Designing a minibinder for an anaerobic benzoate catabolism transcriptional regulator

The target is the anaerobic benzoate catabolism transcriptional regulator of Amycolatopsis sp. YIM 10.

Target sequence: MLPMTQEEGALDSLVRKRIRALRVAQGWSLEELAGRAHLSQSSLSRIENGQRRLALDQLVTLARALDTTLDQLVENAADDVVISPMNHGTHGLSWPMKGDPAMSVMRRRLTEPPPDNPAKMRAHPGREWMVVLSGTAVLMLGHRRFRVETNQAAEFPTMMPHAIGAEGGPCDVMFIFDRDARRGHRENGDADS

Starting binder: MSAEERFRRAVIRWAVFLLRDEAGDPGEEILDELDERIERQAGLSPEAVDDIVDELIASIRSS

Every structure and outcome here is a computer prediction, not a laboratory measurement.

1. Problem: How does the starting binder fare with Val11→Ala and Arg20→Asp in its first helix? Solution: The pair is expected to hurt greatly, and no reliable binding arrangement emerges. Val11 rests on the target's Leu56 and Leu70, while Arg20 touches target Met4 and forms a salt bridge with Glu8. Alanine probably covers the leucines poorly, and aspartate would repel the glutamate. The starting design stays.

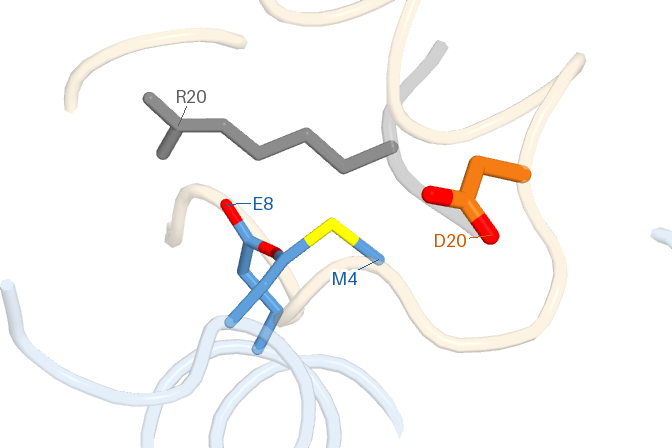
Arg20→Asp on the earlier pose near Met4 and Glu8, with the old side chain gray, the new one orange and target residues blue. Only one of the repeated predictions is pictured each time, with dashes for its possible hydrogen bonds; a bond that most other predictions lack is treated as absent in the text.

2. Problem: What do Phe7→His and Phe17→His, both in the first helix, do to the starting design? Solution: They are predicted to improve binding. His7 keeps phenylalanine's contact with target Leu70 but loses Val60. Phe17 lay against the target's acidic Glu8 and Asp12, whereas His17 hydrogen-bonds to Asp12. A polar ring plausibly suits this patch better, although neither mutation is tested alone. This becomes the best design so far.

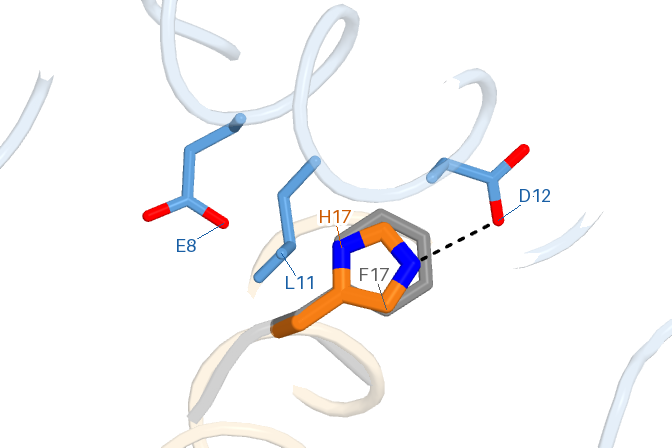
Phe17→His by target Glu8, Leu11 and Asp12, with the old binder laid onto the new pose.

3. Problem: How does that design respond to Arg6→Lys in the first helix and Pro46→Val in the third? Solution: The calculation strongly disfavors the variant, and it is dropped. Lys6 still touches target Asp71 but lacks arginine's salt bridge. Val46 keeps proline's contacts with target Asp57 and Val60 but loses Leu56. The binder's Leu18 also leaves target Ala55, and its Asp50 nears the like-charged Asp57. Preserving charge or hydrophobicity seems insufficient when shape changes.

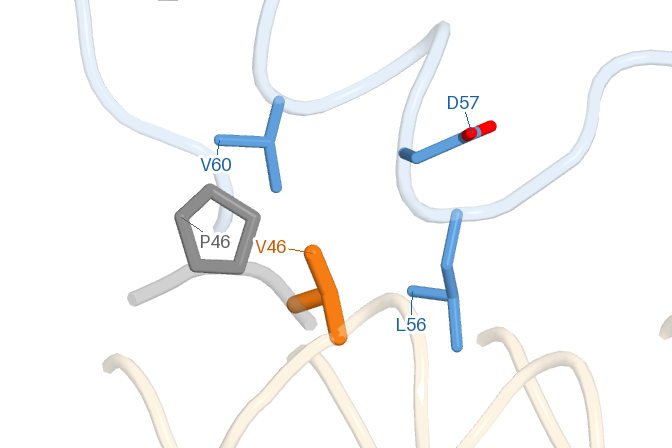
Pro46→Val beside target Leu56, Asp57 and Val60.

4. Problem: What follows from Ala10→Trp in the first helix with Asp54→Glu in the third? Solution: They are computed to be highly unfavorable, leaving no trustworthy model of the complex. Ala10 sits against target Leu70 and Asp71, where tryptophan may not fit. Asp54 forms a salt bridge with target Arg53, which a longer acid could misalign. Neither is kept.

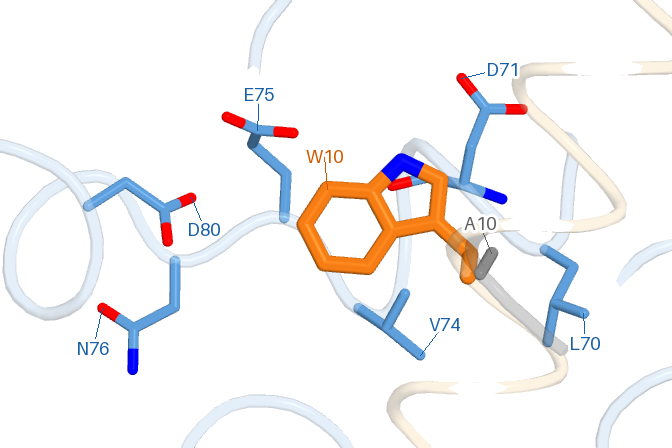
Ala10→Trp on the earlier pose, near target Leu70, Asp71 and Val74.

5. Problem: How do the first-helix mutations Glu5→Gln and Arg13→Tyr compare with the best design so far? Solution: They are predicted to impair binding and are discarded. Position 5 has no lasting target contact either way. Arg13 touches target Leu11 and pairs with Asp79, while Tyr13 rests on target Val74 and the binder shifts. Losing a positive charge near an acidic surface is a plausible cause.

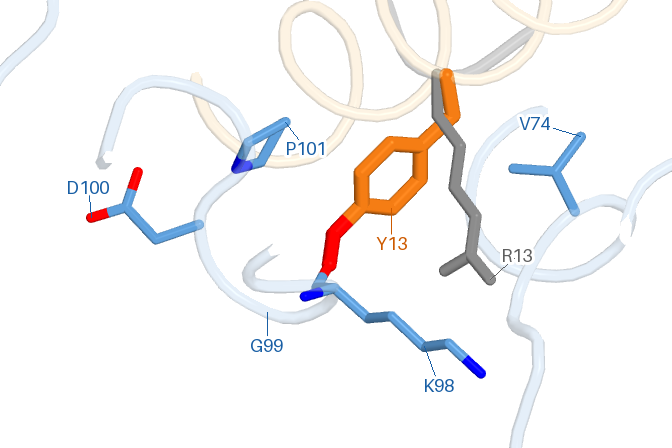
Arg13→Tyr near target Val74, Lys98 and Pro101, with the old binder laid onto the new pose.

6. Problem: What happens when the first-helix neighbors change together, His17→Met and Leu18→Phe? Solution: This is expected to hurt severely, and the binder can no longer be placed with confidence. Methionine cannot reproduce His17's hydrogen bond to target Asp12, and phenylalanine may be too bulky where Leu18 meets target Ala55. His17 and Leu18 stay.

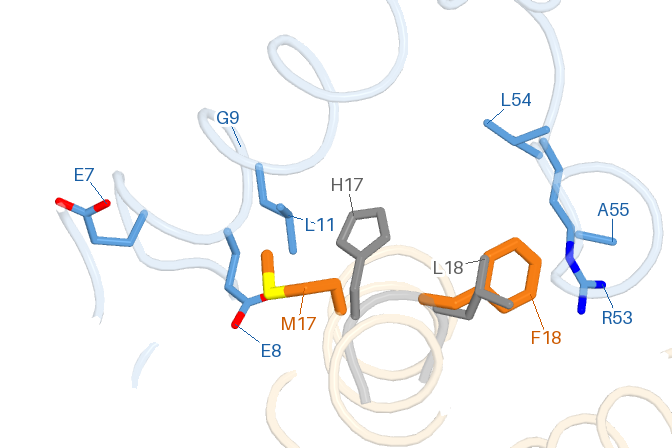
His17→Met and Leu18→Phe on the earlier pose, near target Glu8, Leu11 and Ala55.

7. Problem: What is the effect of Asp35→Ala in the second helix and Glu47→Gln in the third? Solution: The calculation favors them, making this the best design so far. Neither residue at position 35 steadily contacts the target. Glu47 pressed against the like-charged target Asp57, which neutral Gln47 only grazes. Relief of repulsion is a likely explanation, though Ala35 could contribute by stabilizing its helix.

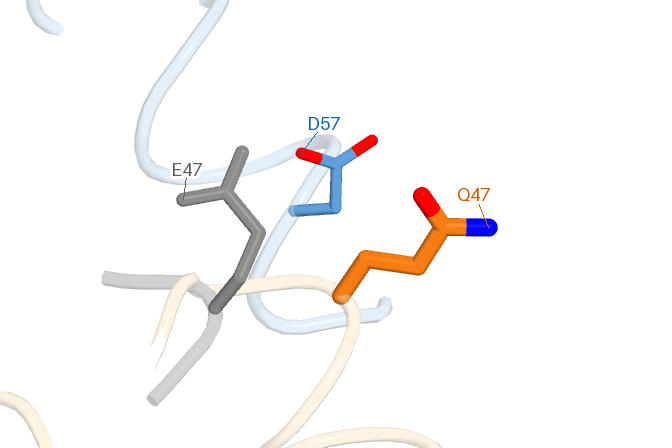
Glu47→Gln beside target Asp57.

8. Problem: How does this design fare with Ala10→Val and Glu22→Asp in the first helix? Solution: The variant is computed to be unfavorable and is set aside. Val10 adds target Val74 and Glu75 to alanine's contacts, but the binder's Arg6 loses its salt bridge with Asp71, and His7 leaves Leu70 to hydrogen-bond with Asp71. Position 22 loses a faint contact with target Arg53. The extra bulk at position 10 appears to displace useful neighboring interactions.

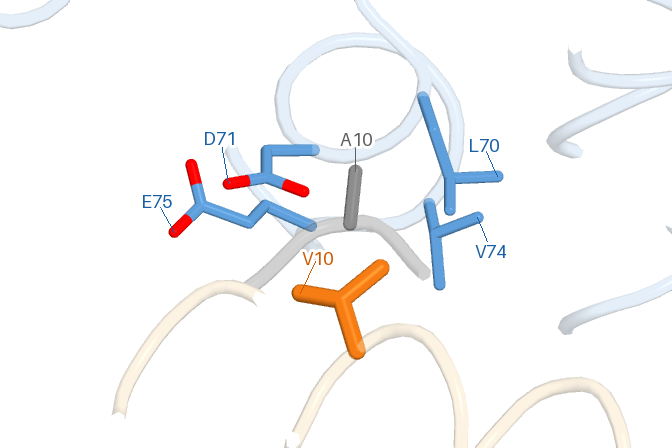
Ala10→Val among target Leu70, Asp71, Val74 and Glu75.

9. Problem: What do Arg6→Tyr and His7→Lys do near the start of the first helix? Solution: They are predicted to impair binding sharply, so neither is retained. Tyr6 touches target Asp71, Lys98 and Pro101 but cannot form arginine's salt bridge. Lys7 loses histidine's contact with target Leu70 and finds no stable replacement. Moving the positive charge along by one residue does not restore the pairing with Asp71.

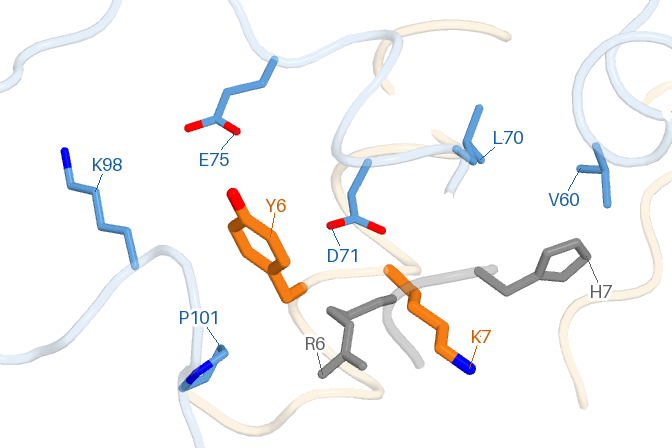
Arg6→Tyr and His7→Lys near target Leu70, Asp71, Lys98 and Pro101.

10. Problem: How does the first helix take Ala10→Gln with Leu18→Phe? Solution: The calculation heavily disfavors the pair and yields no dependable pose. Glutamine brings a long polar side chain to alanine's spot against target Leu70 and Asp71, and phenylalanine again replaces the leucine on target Ala55. Crowding at either site could be responsible. Both are dropped.

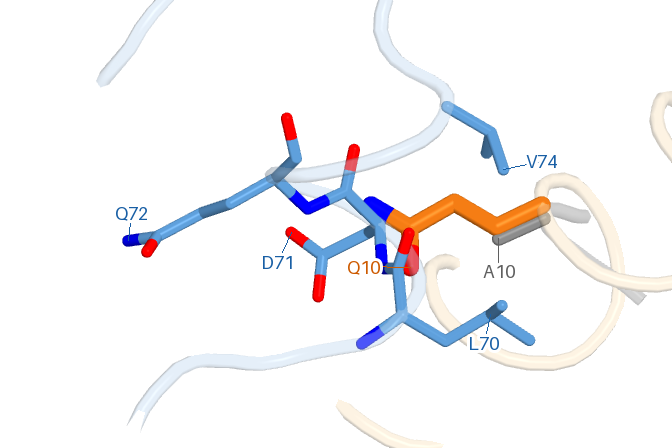
Ala10→Gln on the earlier pose, near target Leu70, Asp71 and Val74.

11. Problem: What comes of Val11→Ile in the first helix and Asp50→Glu in the third? Solution: They are expected to hurt considerably and are not kept. Ile11 retains target Leu70 but loses Leu56. Glu50 preserves aspartate's hydrogen bonds to the backbone of target Leu56 and Asp57, but leaves Ala55 and lies near Asp57's negative charge. The binder shifts, separating its Leu18 from Ala55 and its Asp54 from target Arg53. One extra carbon at each site seems enough to disturb the fit.

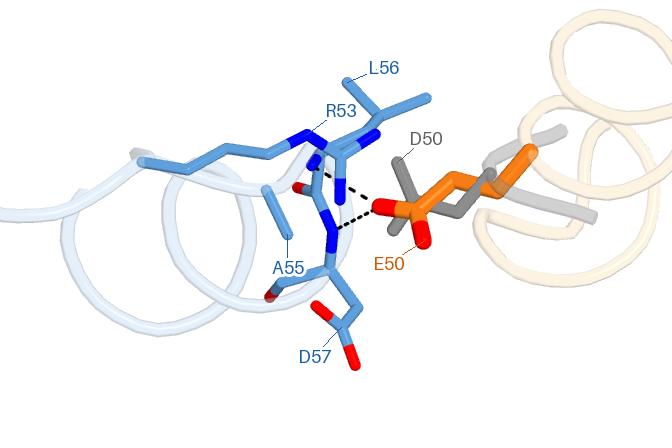
Asp50→Glu near target Arg53, Ala55, Leu56 and Asp57.

12. Problem: What results from Arg13→Leu in the first helix with Asp54→Glu in the third? Solution: Binding is predicted to be greatly impaired, with no convincing placement of the binder. Arg13 now touches target Leu11 and Val74 and hydrogen-bonds to Val74's backbone, a bond leucine's side chain cannot make. Glu54 may again misalign the salt bridge with target Arg53, but its share is unknown. The variant is discarded.

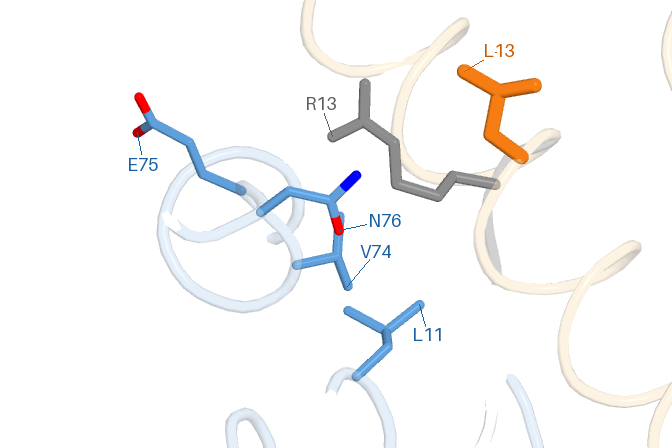
Arg13→Leu on the earlier pose, near target Leu11 and Val74.

13. Problem: How do Arg6→Glu and Ala10→Val, a turn apart in the first helix, fare together? Solution: They are computed to be very unfavorable and are dropped. Glu6 trades the salt bridge with target Asp71 for a position near the like-charged Glu75. Val10 again reaches target Val74 and Glu75, and the binder's His7 bonds to Asp71. However, its Val11 loses both target leucines, and Arg13 loses its backbone hydrogen bond. Charge reversal probably compounds the crowding suspected in variant 8.

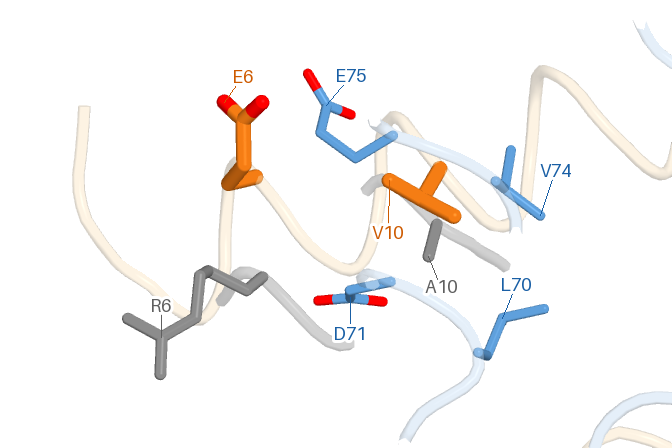
Arg6→Glu and Ala10→Val near target Leu70, Asp71, Val74 and Glu75.

14. Problem: What do Leu18→Ile and Asp21→Met do in the later part of the first helix? Solution: They are expected to help, giving a new best design so far. Ile18 keeps target Ala55 and adds Arg53. Asp21 had no consistent contact, whereas Met21 lies against target Glu8 and Asp12. The binder's Arg13 exchanges its Val74 hydrogen bond for a salt bridge with Glu8, and Trp14 loses contact with Asp12. Added packing and less negative charge near the acids may both contribute.

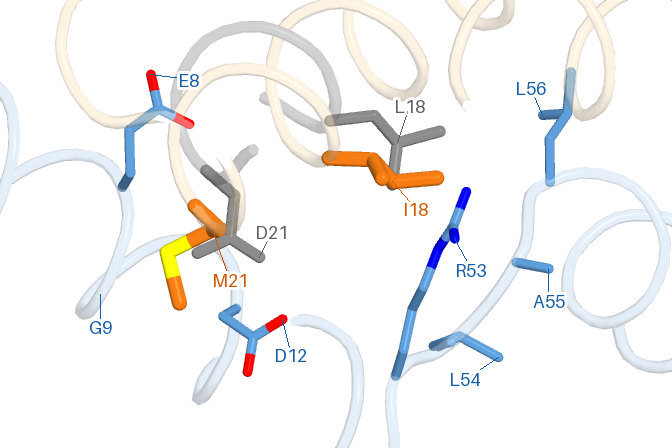
Leu18→Ile and Asp21→Met near target Glu8, Asp12, Arg53 and Ala55.

15. Problem: How does that design respond to Ala10→Gly and Arg20→Lys in the first helix? Solution: The calculation strongly disfavors them, and neither is kept. Gly10 merely brushes target Leu70, Asp71 and Val74, and glycine tends to destabilize helices. Lys20 keeps the salt bridge with target Glu8 but loses Met4, while the binder's Arg13 leaves Glu8 for Val74. Thinner packing at both sites may explain the result.

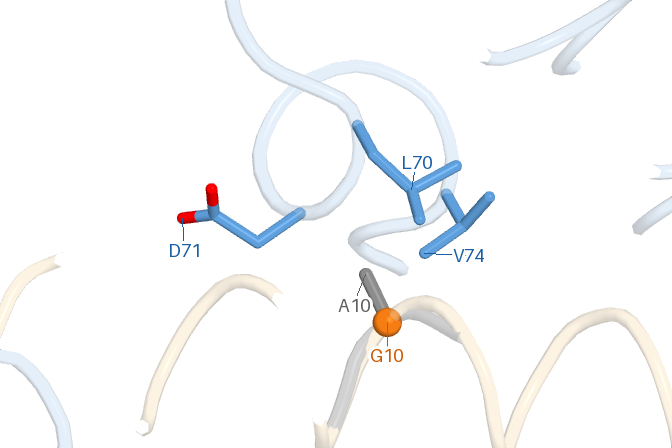
Ala10→Gly near target Leu70, Asp71 and Val74, with the old binder laid onto the new pose.

16. Problem: What is the effect of Met21→Asp in the first helix with Asp50→Glu in the third? Solution: The pair is predicted to impair binding severely, and no credible pose remains. Aspartate replaces methionine's packing on target Glu8 and Asp12 with a like charge. Earlier designs held a pose with Asp21, so suspicion also falls on Glu50, which lengthens the side chain that grips the target's Leu56 and Asp57 backbone. Both are discarded.

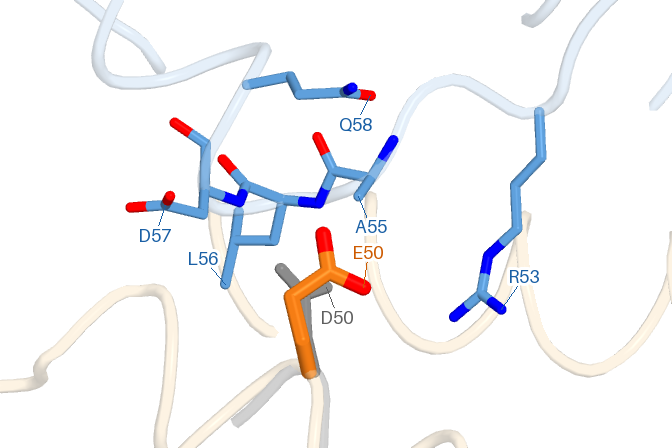
Asp50→Glu on the earlier pose, near target Ala55, Leu56 and Asp57.

17. Problem: What follows from Met21→His in the first helix and Gln47→Glu in the third? Solution: They are expected to hurt and are not adopted. His21 loses methionine's contacts with target Glu8 and Asp12, and the binder's Arg13 loses its salt bridge with Glu8. Glu47 puts a negative charge back against target Asp57, which the binder's Asp50 also approaches. This fits the repulsion inferred in variant 7.

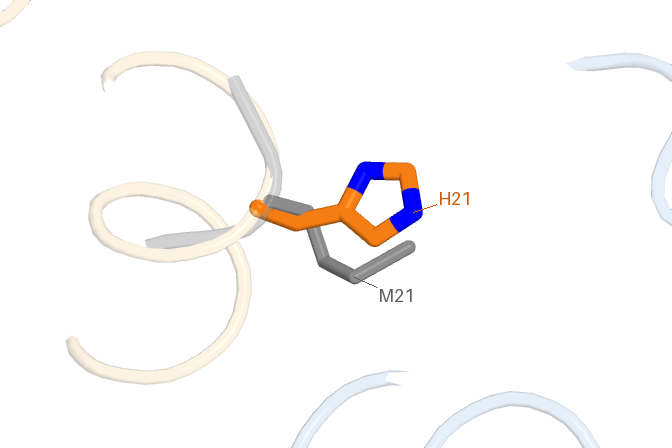
Met21→His, with the old binder laid onto the new pose and no target residue near enough to draw.

The best design overall is variant 14, which carries Phe7→His, Phe17→His, Leu18→Ile, Asp21→Met, Asp35→Ala and Glu47→Gln. The calculation favors it over the starting binder by a wide margin and models its interface confidently.

Final binder: MSAEERHRRAVIRWAVHILRMEAGDPGEEILDELAERIERQAGLSPQAVDDIVDELIASIRSS

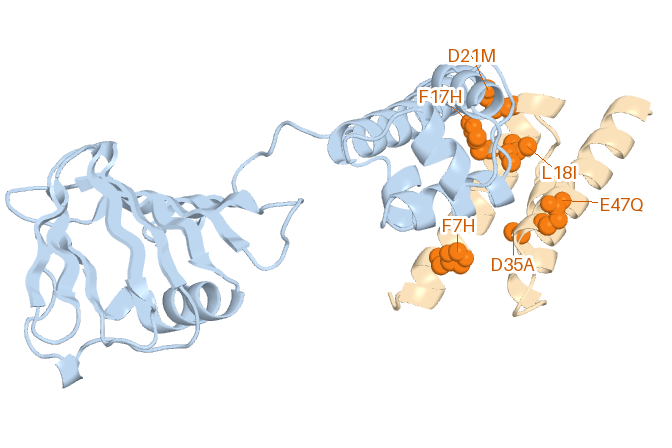
The final complex, with the target pale blue, the binder pale orange and side chains that differ from the start as orange spheres.

What does this target want from a binder? The predictions favor a closely fitted hydrophobic center. The binder's Trp14, never mutated here, lies against target Leu11, Val15, Leu54, Leu56, Leu59 and Val74 and hydrogen-bonds to Leu54's backbone. Around it, binder Val11, Pro46 and Val49 cover Leu56, His7 and the small Ala10 meet Leu70, and Ile18 covers Arg53 and Ala55.

At the rim, the predictions favor binder arginines at 6, 13 and 20 for target Asp71 and Glu8, a hydrogen-bonding histidine at 17, methionine at 21 and neutral glutamine at 47. Short aspartates suit position 50, against the target backbone, and position 54, opposite Arg53.

Because mutations come in pairs, individual preferences remain inferences. The predictions argue against glycine or larger residues at 10, resizing Val11, phenylalanine at 18, replacing the three arginines, lengthening either aspartate, and acids at 6, 20, 21 or 47, where the target is itself negatively charged.